Engineer: The target is the putative 6-carboxy-5,6,7,8-tetrahydropterin synthase (QueD) of Pyrococcus abyssi: MKRVVSIKRRIYWTKEFDSSHFLELEYESKCRRLHGHTYRVEVEIEGEPNEHGMIFDFNHLSELIKTLDHKVIVSEKWVRYEEGYVLIEKNDKLLKLPRSEVVVIDKPNVTAEYIAEWISERILENAGENVREIRVRVWEDPRSYAEITLTLKPQGS

The starting binder is an antibody Fv, numbered sequentially along each chain: VH: QVQLVESGGGVVQPGRSLRLSCTASGFTFSSYRMHWVRQAPAKGLEWVAYISYDGSNKQYADSVKGRFTFSRDNSQDTLYLQLNSLRPEDTAVYYCAKVYYSGEWYFDYWGQGTMVTVSS VL: AIRMTQSPSSFSASTGDRVTITCRASQGISSYVAWYQQKSGKAPKFLIYKASTLQSGVPSRFSGSGSGTDFTLTINSLQSEDFATYYCQQYYSYPLTFGQGTRVEIT

Predicted starting complex, target first:
């Protein structure tokens, strides 16, 4: 410890989830159709241990990803709410689904980039002052991912 | 730390107008649906309105529809509630409130509130 | 709109008591219920979502239960900081509605 200048501590977590979605695109693409992926999420969090010796609780990450699993993910721009149901209108689609089967995200589209950003924001909301960085990768397939990195300011800045 | 601060309350006569503001910090404001909830003196809580993350979708309680207008400025992390044609029954503490995300409609963070009194 | 009816409207209790507050919805709302605590002059504080899930940082003496139309908030060993008004809220459909509140007072 006497020769150490600083210590960086980081945790890593990963999980898969199955979801359906479609994209809003101005051009022709099969991605405009309702379709599914087995997504893989990778989360890295840098910080200091809290009063329980954890940088971030892995159980929270597990519970968060469960909210996406086996759901249709849609943009808030495309939905209306009826008692117990979500009505989805976009790309010549009209879907009426039970509320429990849909995740409505506050993003303009449901790209891997926006899914990663949405996840990072949910993690941030549950991060204590001990967290300095949150990194989220969302893989749509084994070869490609989108990544969001949140760098957090120290308390009082 | 999520913080919401309301302002713009006051004492006004029936039929007059007020504009409430709510400033936000500690989260990515432009990514969240926001709400107003009010509480009349010695009464329960009443949901007033929501506004989508980008301001494009809004819904109002029937008691205020047509009189109140909800808006947001995401460049300043600020909500506005325009209160027109105020009535004595609009007398309440007005809270801005945040949901976890648009798929969840419970309020995980609240401001401290601003008091609106409508009396002759 | 879905009506939420709380009972009792108020009661007195001592520290260490087990407190039970009930909330009834005018129709089935699955588990879409949240509970809040409000102390005099303060904003509501979020306690429970999905009828039974405690928000991070809420003491384990608080618990929630119920599904459908009948819901309960329980405080298993009342502490001095727990004297407050408690509200249930349905979030099954718009307009969002709250119970009228239950005031827990010191004896």
């Amino acid at each position: 410890m006497k020769r150490v200048v600083s210590i960086k501590r980081r945790i890593y977590w990963t999980k898969e989830f199955d979801s359906s979605h479609f994209l809003e695109l101005e051009y022709e693409s099969k991605c405009r159709r309702l379709h599914g992926h087995t997504y893989r999420v990778e989360v890295e969090i840098e910080g200091e241990p809290n009063e329980h010796g954890m940088i971030f609780d892995f159980n929270h990450l597990s519970e968060l990803i469960k909210t996406l699993d086996h759901k249709v993910i849609v943009s808030e721009k495309w939905v209306r709410y009826e008692e117990g149901y979500v009505l989805i209108e976009k790309n010549d689609k009209l879907l009426k689904l039970p509320r429990s089967e849909v995740v409505v995200i506050d993003k303009p589209n449901v790209t891997a980039e926006y899914i990663a950003e949405w996840i990072s924001e949910r993690i941030l909301e549950n991060a204590g002052e001990n967290v300095r960085e949150i990194r989220v990768r969302v893989w749509e397939d084994p070869r490609s991912y989108a990544e969001i990195t949140l760098t957090l300011k120290p308390q009082g800045s | 730390q999520v913080q919401l601060v309301e302002s713009g309350g006051g004492v006004v006569q029936p039929g007059r107008s007020l504009r409430l503001s709510c400033t936000a910090s500690g989260f990515t404001f432009s990514s969240y649906r926001m709400h107003w909830v009010r509480q009349a003196p010695a009464k329960g809580l009443e949901w007033v309105a929501y506004i989508s993350y980008d301001g494009s979708n809004k819904q109002y309680a029937d008691s205020v529809k047509g009189r109140f207008t909800f808006s947001r400025d995401n460049s300043q992390d600020t909500l506005y509630l325009q209160l027109n044609s105020l009535r004595p029954e609009d007398t309440a503490v007005y809270y801005c409130a945040k949901v976890y995300y648009s798929g969840e409609w419970y309020f995980d963070y609240w401001g401290q509130g601003t008091m609106v009194t409508v009396s002759s | 709109a879905i009506r939420m009816t709380q009972s009792p409207s108020s009661f007195s209790a001592s520290t260490g008591d087990r407190v039970t507050i009930t909330c009834r919805a005018s129709q089935g709302i699955s588990s879409y219920v949240a509970w809040y605590q409000q102390k005099s002059g303060k904003a509501p504080k979020f306690l429970i979502y999905k009828a039974s899930t405690l928000q991070s940082g809420v003491p384990s003496r608080f618990s929630g239960s119920g599904s459908g139309t009948d819901f309960t908030l329980t405080i298993n060993s009342l502490q001095s900081e727990d004297f407050a008004t408690y509200y249930c809220q349905q979030y099954y459909s718009y307009p969002l509605t709250f119970g009228q509140g239950t005031r827990v007072e010191i004896t």

How does it sit?

Analyst: All structures and binding outcomes here are computed, not measured. Heavy-chain CDR-H1 meets target Glu121, Arg122 and Glu125, while CDR-H2 lies against target Glu76 and Lys77. In CDR-H3, Tyr100 and Tyr101 rest on target Arg122, and Trp105 on target Tyr81 and Arg99. Light-chain loops also reach that arginine and target Glu83.

Engineer: What does heavy-chain Y32F+Y50T do?

Analyst: It outperforms the start in silico and becomes the running best. Phe32 gives up tyrosine's hydrogen bonds but lies against target Glu121 and Arg122. Thr50 loses a glancing contact with target Tyr81, while heavy-chain Asp54 and Ser56 newly engage target Lys77. A smaller residue 50 may let CDR-H2 settle, but neither swap is isolated.

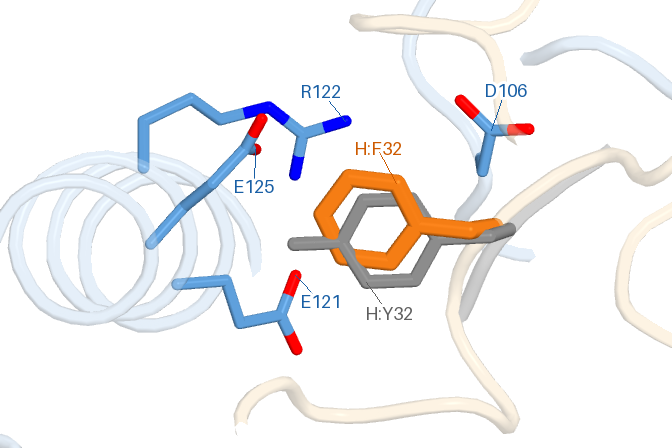
Heavy-chain Y32F, old side chain gray and new orange, with target Glu121, Arg122 and Glu125 in blue. Dashes in these pictures mark polar contacts in a single prediction; the text counts only contacts that most of the models share.

Engineer: And heavy-chain F32Y+N57Y?

Analyst: It ties with the running best. The restored hydroxyl brings hydrogen bonds to target Glu125 and the Glu121 backbone, perhaps only repaying the cost of shedding water. Position 57 in CDR-H2 makes no lasting contact either way.

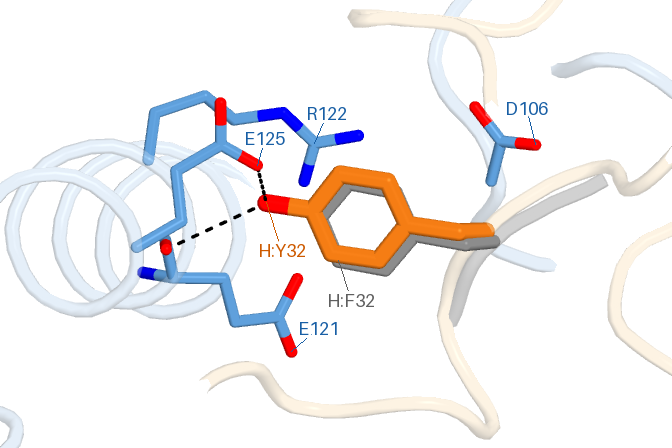
Heavy-chain F32Y with target Glu121, Arg122 and Glu125.

Engineer: What about heavy-chain F32Y+Y106A?

Analyst: The prediction is essentially unchanged. Tyr32 keeps phenylalanine's packing and adds a bond to the target's Glu121 backbone. Neither tyrosine nor alanine at CDR-H3 position 106 holds the target, so that ring appears dispensable.

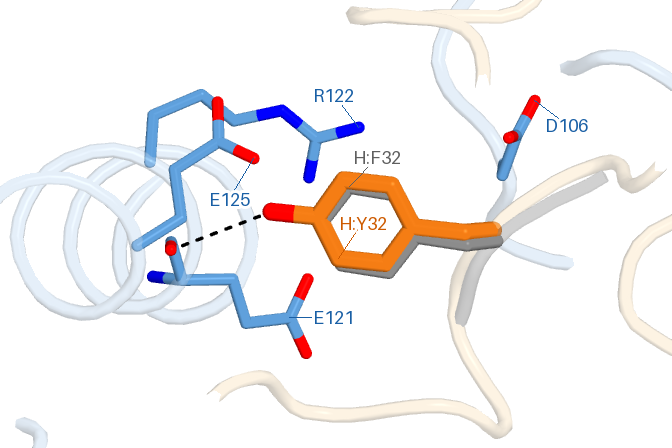
Heavy-chain F32Y with target Asp106, Glu121 and Arg122.

Engineer: Heavy-chain S30T+F32Y?

Analyst: This design comes out level too. Tyr32 bonds to target Glu121 and Glu125, but position 30 in CDR-H1 finds no stable partner, with or without the extra methyl.

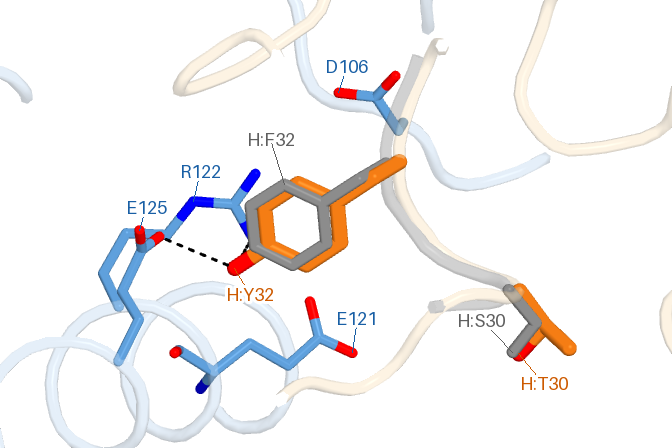
Heavy-chain S30T+F32Y with target Glu121, Arg122 and Glu125.

Engineer: How about heavy-chain F32Y + light-chain Y94W?

Analyst: It roughly matches the running best. Tyr32 makes those same bonds, and enlarging the CDR-L3 ring leaves it without a steady target contact.

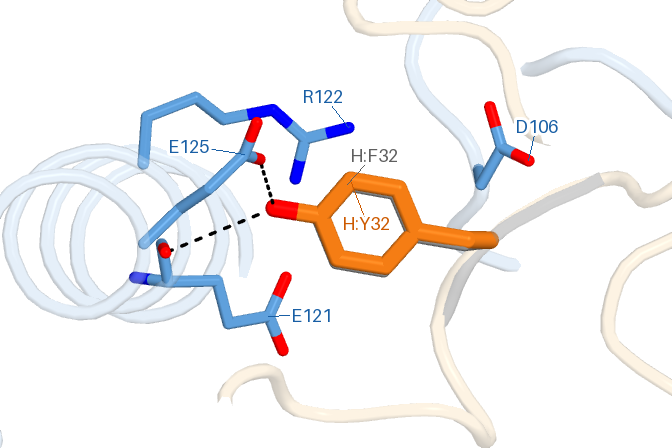
Heavy-chain F32Y with target Glu121, Arg122 and Glu125.

Engineer: And heavy-chain S31N+F32Y?

Analyst: That underperforms in silico. Asn31 keeps serine's hydrogen bonds to target Lys107 and Glu121 and adds packing on the latter, while Tyr32 bonds to target Glu121 and Arg122. These contacts don't explain the drop. Since Tyr32 is tolerated in other designs, suspicion falls on Asn31.

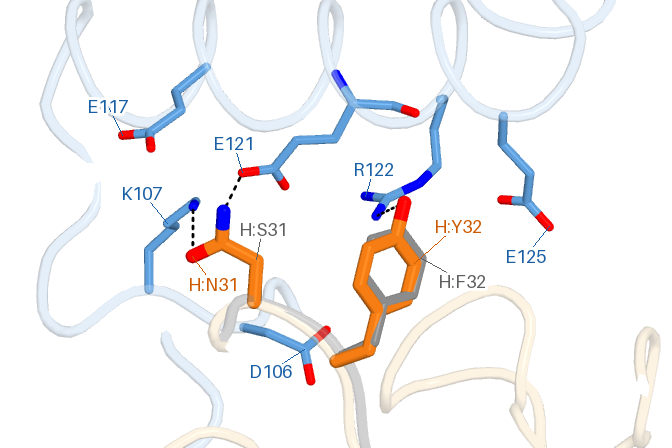
Heavy-chain S31N+F32Y with target Lys107, Glu121 and Arg122.

Engineer: What of heavy-chain F32Y+S56D?

Analyst: It slightly outperforms the running best in silico, and both swaps carry forward. In CDR-H2, serine's hydrogen bond to target Lys77 becomes an aspartate salt bridge. Tyr32 regains its bonds to target Glu121 and Glu125, but those bring no gain in earlier designs, so the charge pair is the likelier cause.

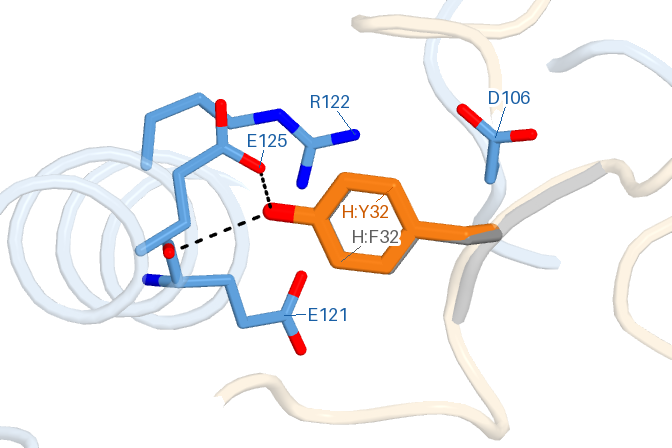
Heavy-chain F32Y with target Glu121, Arg122 and Glu125.

Engineer: Heavy-chain N57K + light-chain S31N?

Analyst: The computed result is a draw. Unlike asparagine, Lys57 reaches the target, forming a salt bridge with Glu76 and hydrogen bonds to the Glu76 and Val79 backbones. Light-chain position 31 stays disengaged. The contacts leave the lack of gain unexplained, and neither swap is kept.

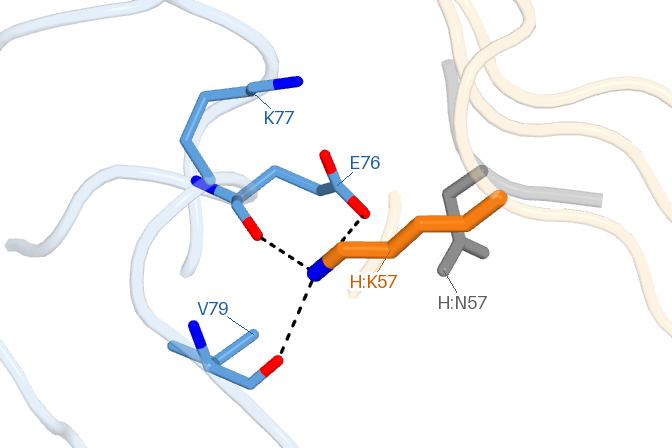
Heavy-chain N57K with target Glu76, Lys77 and Val79.

Engineer: What happens with heavy-chain D56S+W105S?

Analyst: In silico it underperforms by a wide margin. The binder can no longer be placed reliably, so its new contacts are unknown. Before, Asp56 pairs with target Lys77, and Trp105 covers target Tyr81 and Arg99. Earlier designs manage with Ser56, which suggests that losing the broad indole does most of the damage.

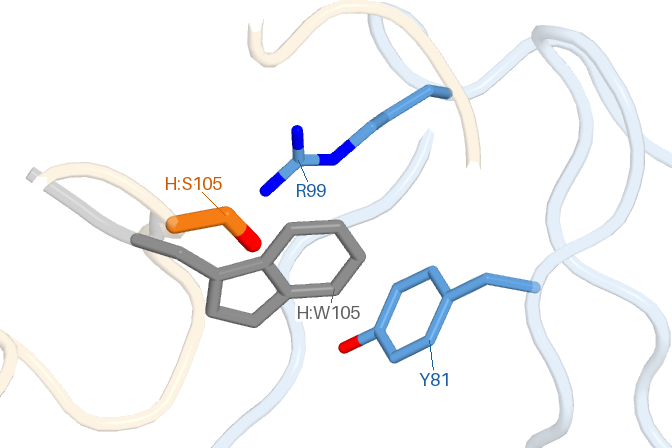
Heavy-chain W105S with target Tyr81 and Arg99.

Engineer: And heavy-chain D56S+S102T?

Analyst: It holds even with the running best. Thr102 in CDR-H3 still hydrogen-bonds to target Asp106 and adds packing there and on target Glu76, Val104 and Ile105. Ser56 reduces the salt bridge with target Lys77 to a hydrogen bond, so a small gain and loss may cancel.

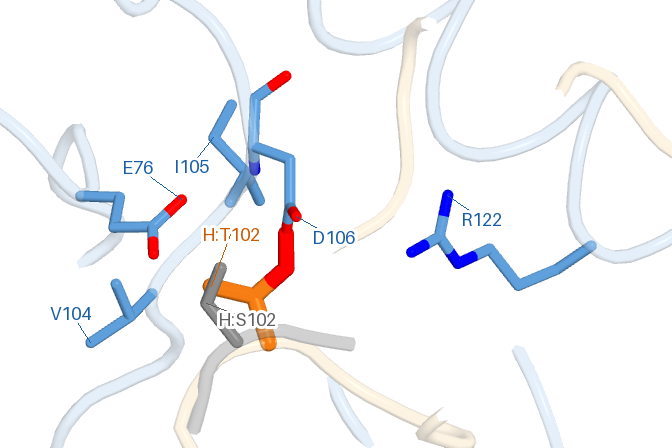
Heavy-chain S102T with target Glu76, Val104, Ile105 and Asp106.

Engineer: How does heavy-chain T50V+D56S+Q59Y fare?

Analyst: This design underperforms in silico. Ser56 only grazes target Lys77, and the salt bridge is gone. Positions 50 and 59, also in CDR-H2, have no persistent target contact before or after, so any effect of theirs is probably indirect.

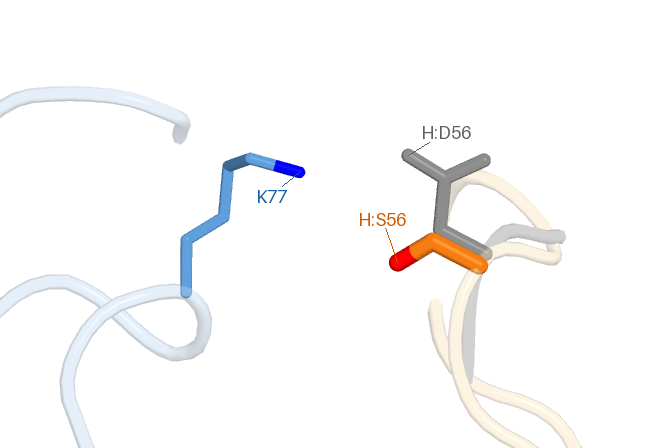
Heavy-chain D56S with target Lys77.

Engineer: And just heavy-chain T50V+D56S?

Analyst: It underperforms in silico, though only slightly. Ser56 loses hold of target Lys77, and Val50, like threonine, has no target partner. The milder drop suggests that Tyr59 carries its own cost in the previous design.

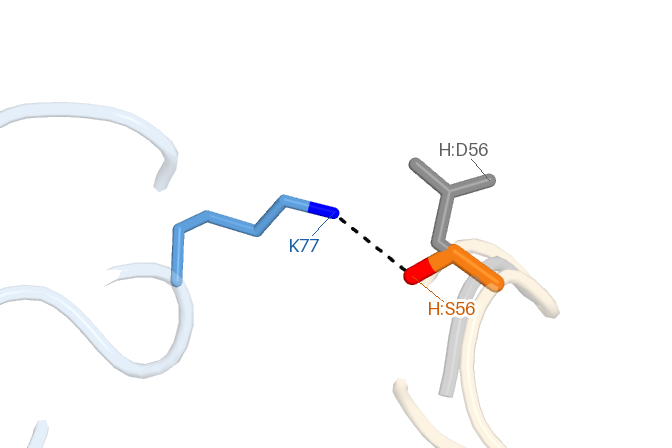
Heavy-chain D56S with target Lys77.

Engineer: What about heavy-chain N57K+Y100W?

Analyst: The pair outperforms the running best in silico and replaces it. Where Tyr100 lies against target Arg122 and Glu125, Trp100 spreads across target Leu64, Thr67, Trp118 and Arg122 and hydrogen-bonds to Glu125. Lys57 again engages target Glu76 and Val79. Because those lysine contacts accompany a draw earlier, the larger ring covering a partly hydrophobic patch probably matters more, though no design isolates it.

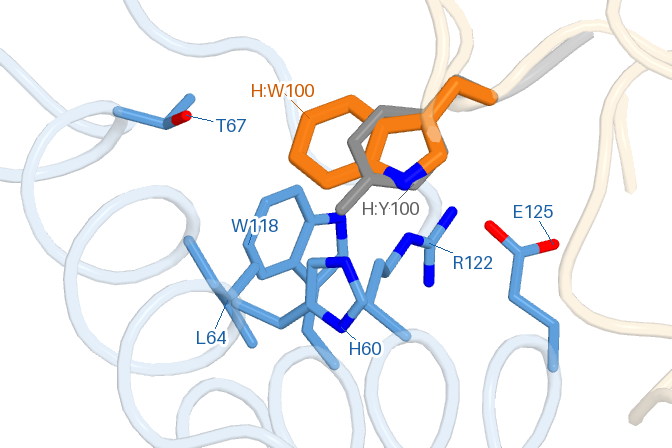
Heavy-chain Y100W with target Leu64, Thr67, Trp118 and Arg122.

Engineer: Heavy-chain D56S+G103N + light-chain S31D?

Analyst: That slightly underperforms in silico. Asn103 in CDR-H3 keeps glycine's backbone bond to target Arg99, touches target Tyr81 and Val104, and bonds to the target's Val102 backbone. However, Ser56 lets go of target Lys77, and heavy-chain Trp100 loses its bond to target Glu125. Light-chain position 31 remains uninvolved. The losses may outweigh the additions.

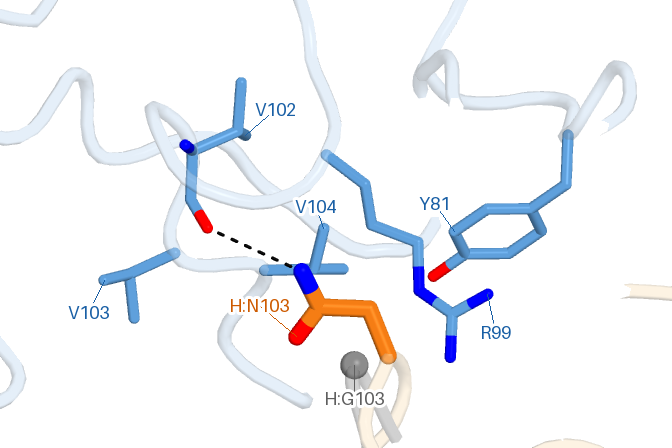
Heavy-chain G103N with target Tyr81, Arg99, Val102 and Val104.

Engineer: Which design is best overall?

Analyst: The one carrying heavy-chain Y50T+S56D+N57K+Y100W, with Tyr32 restored. It far outperforms the start in silico, and its interface is confidently predicted: VH: QVQLVESGGGVVQPGRSLRLSCTASGFTFSSYRMHWVRQAPAKGLEWVATISYDGDKKQYADSVKGRFTFSRDNSQDTLYLQLNSLRPEDTAVYYCAKVWYSGEWYFDYWGQGTMVTVSS VL: AIRMTQSPSSFSASTGDRVTITCRASQGISSYVAWYQQKSGKAPKFLIYKASTLQSGVPSRFSGSGSGTDFTLTINSLQSEDFATYYCQQYYSYPLTFGQGTRVEIT

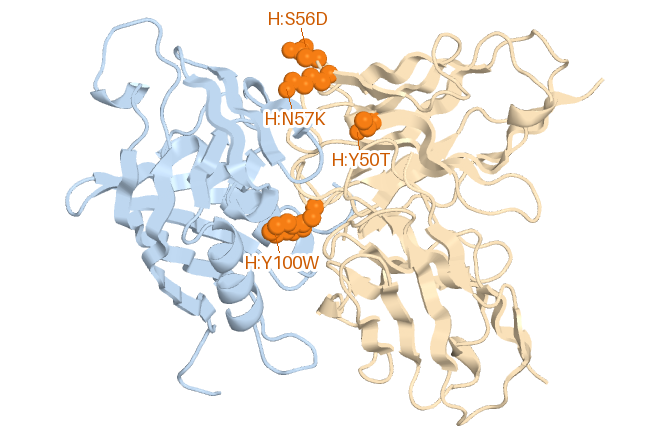
The final complex, target pale blue and binder pale orange, with side chains that differ from the start as orange spheres.

Engineer: So what does this target want from a binder?

Analyst: The predictions favor large aromatics in heavy-chain CDR-H3: Trp100 over target Leu64, Trp118 and Arg122, and Trp105 against target Tyr81 and Arg99. They also favor complementary charges in CDR-H2, with Asp56 facing target Lys77 and, less certainly, Lys57 facing target Glu76, alongside threonine at position 50. Heavy-chain position 32 accepts either phenylalanine or tyrosine.

Judging from combined swaps, they argue against shrinking heavy-chain Trp105, removing the charge of Asp56, or introducing heavy-chain Asn31 or Tyr59. Extra contacts alone do not ensure better predicted binding.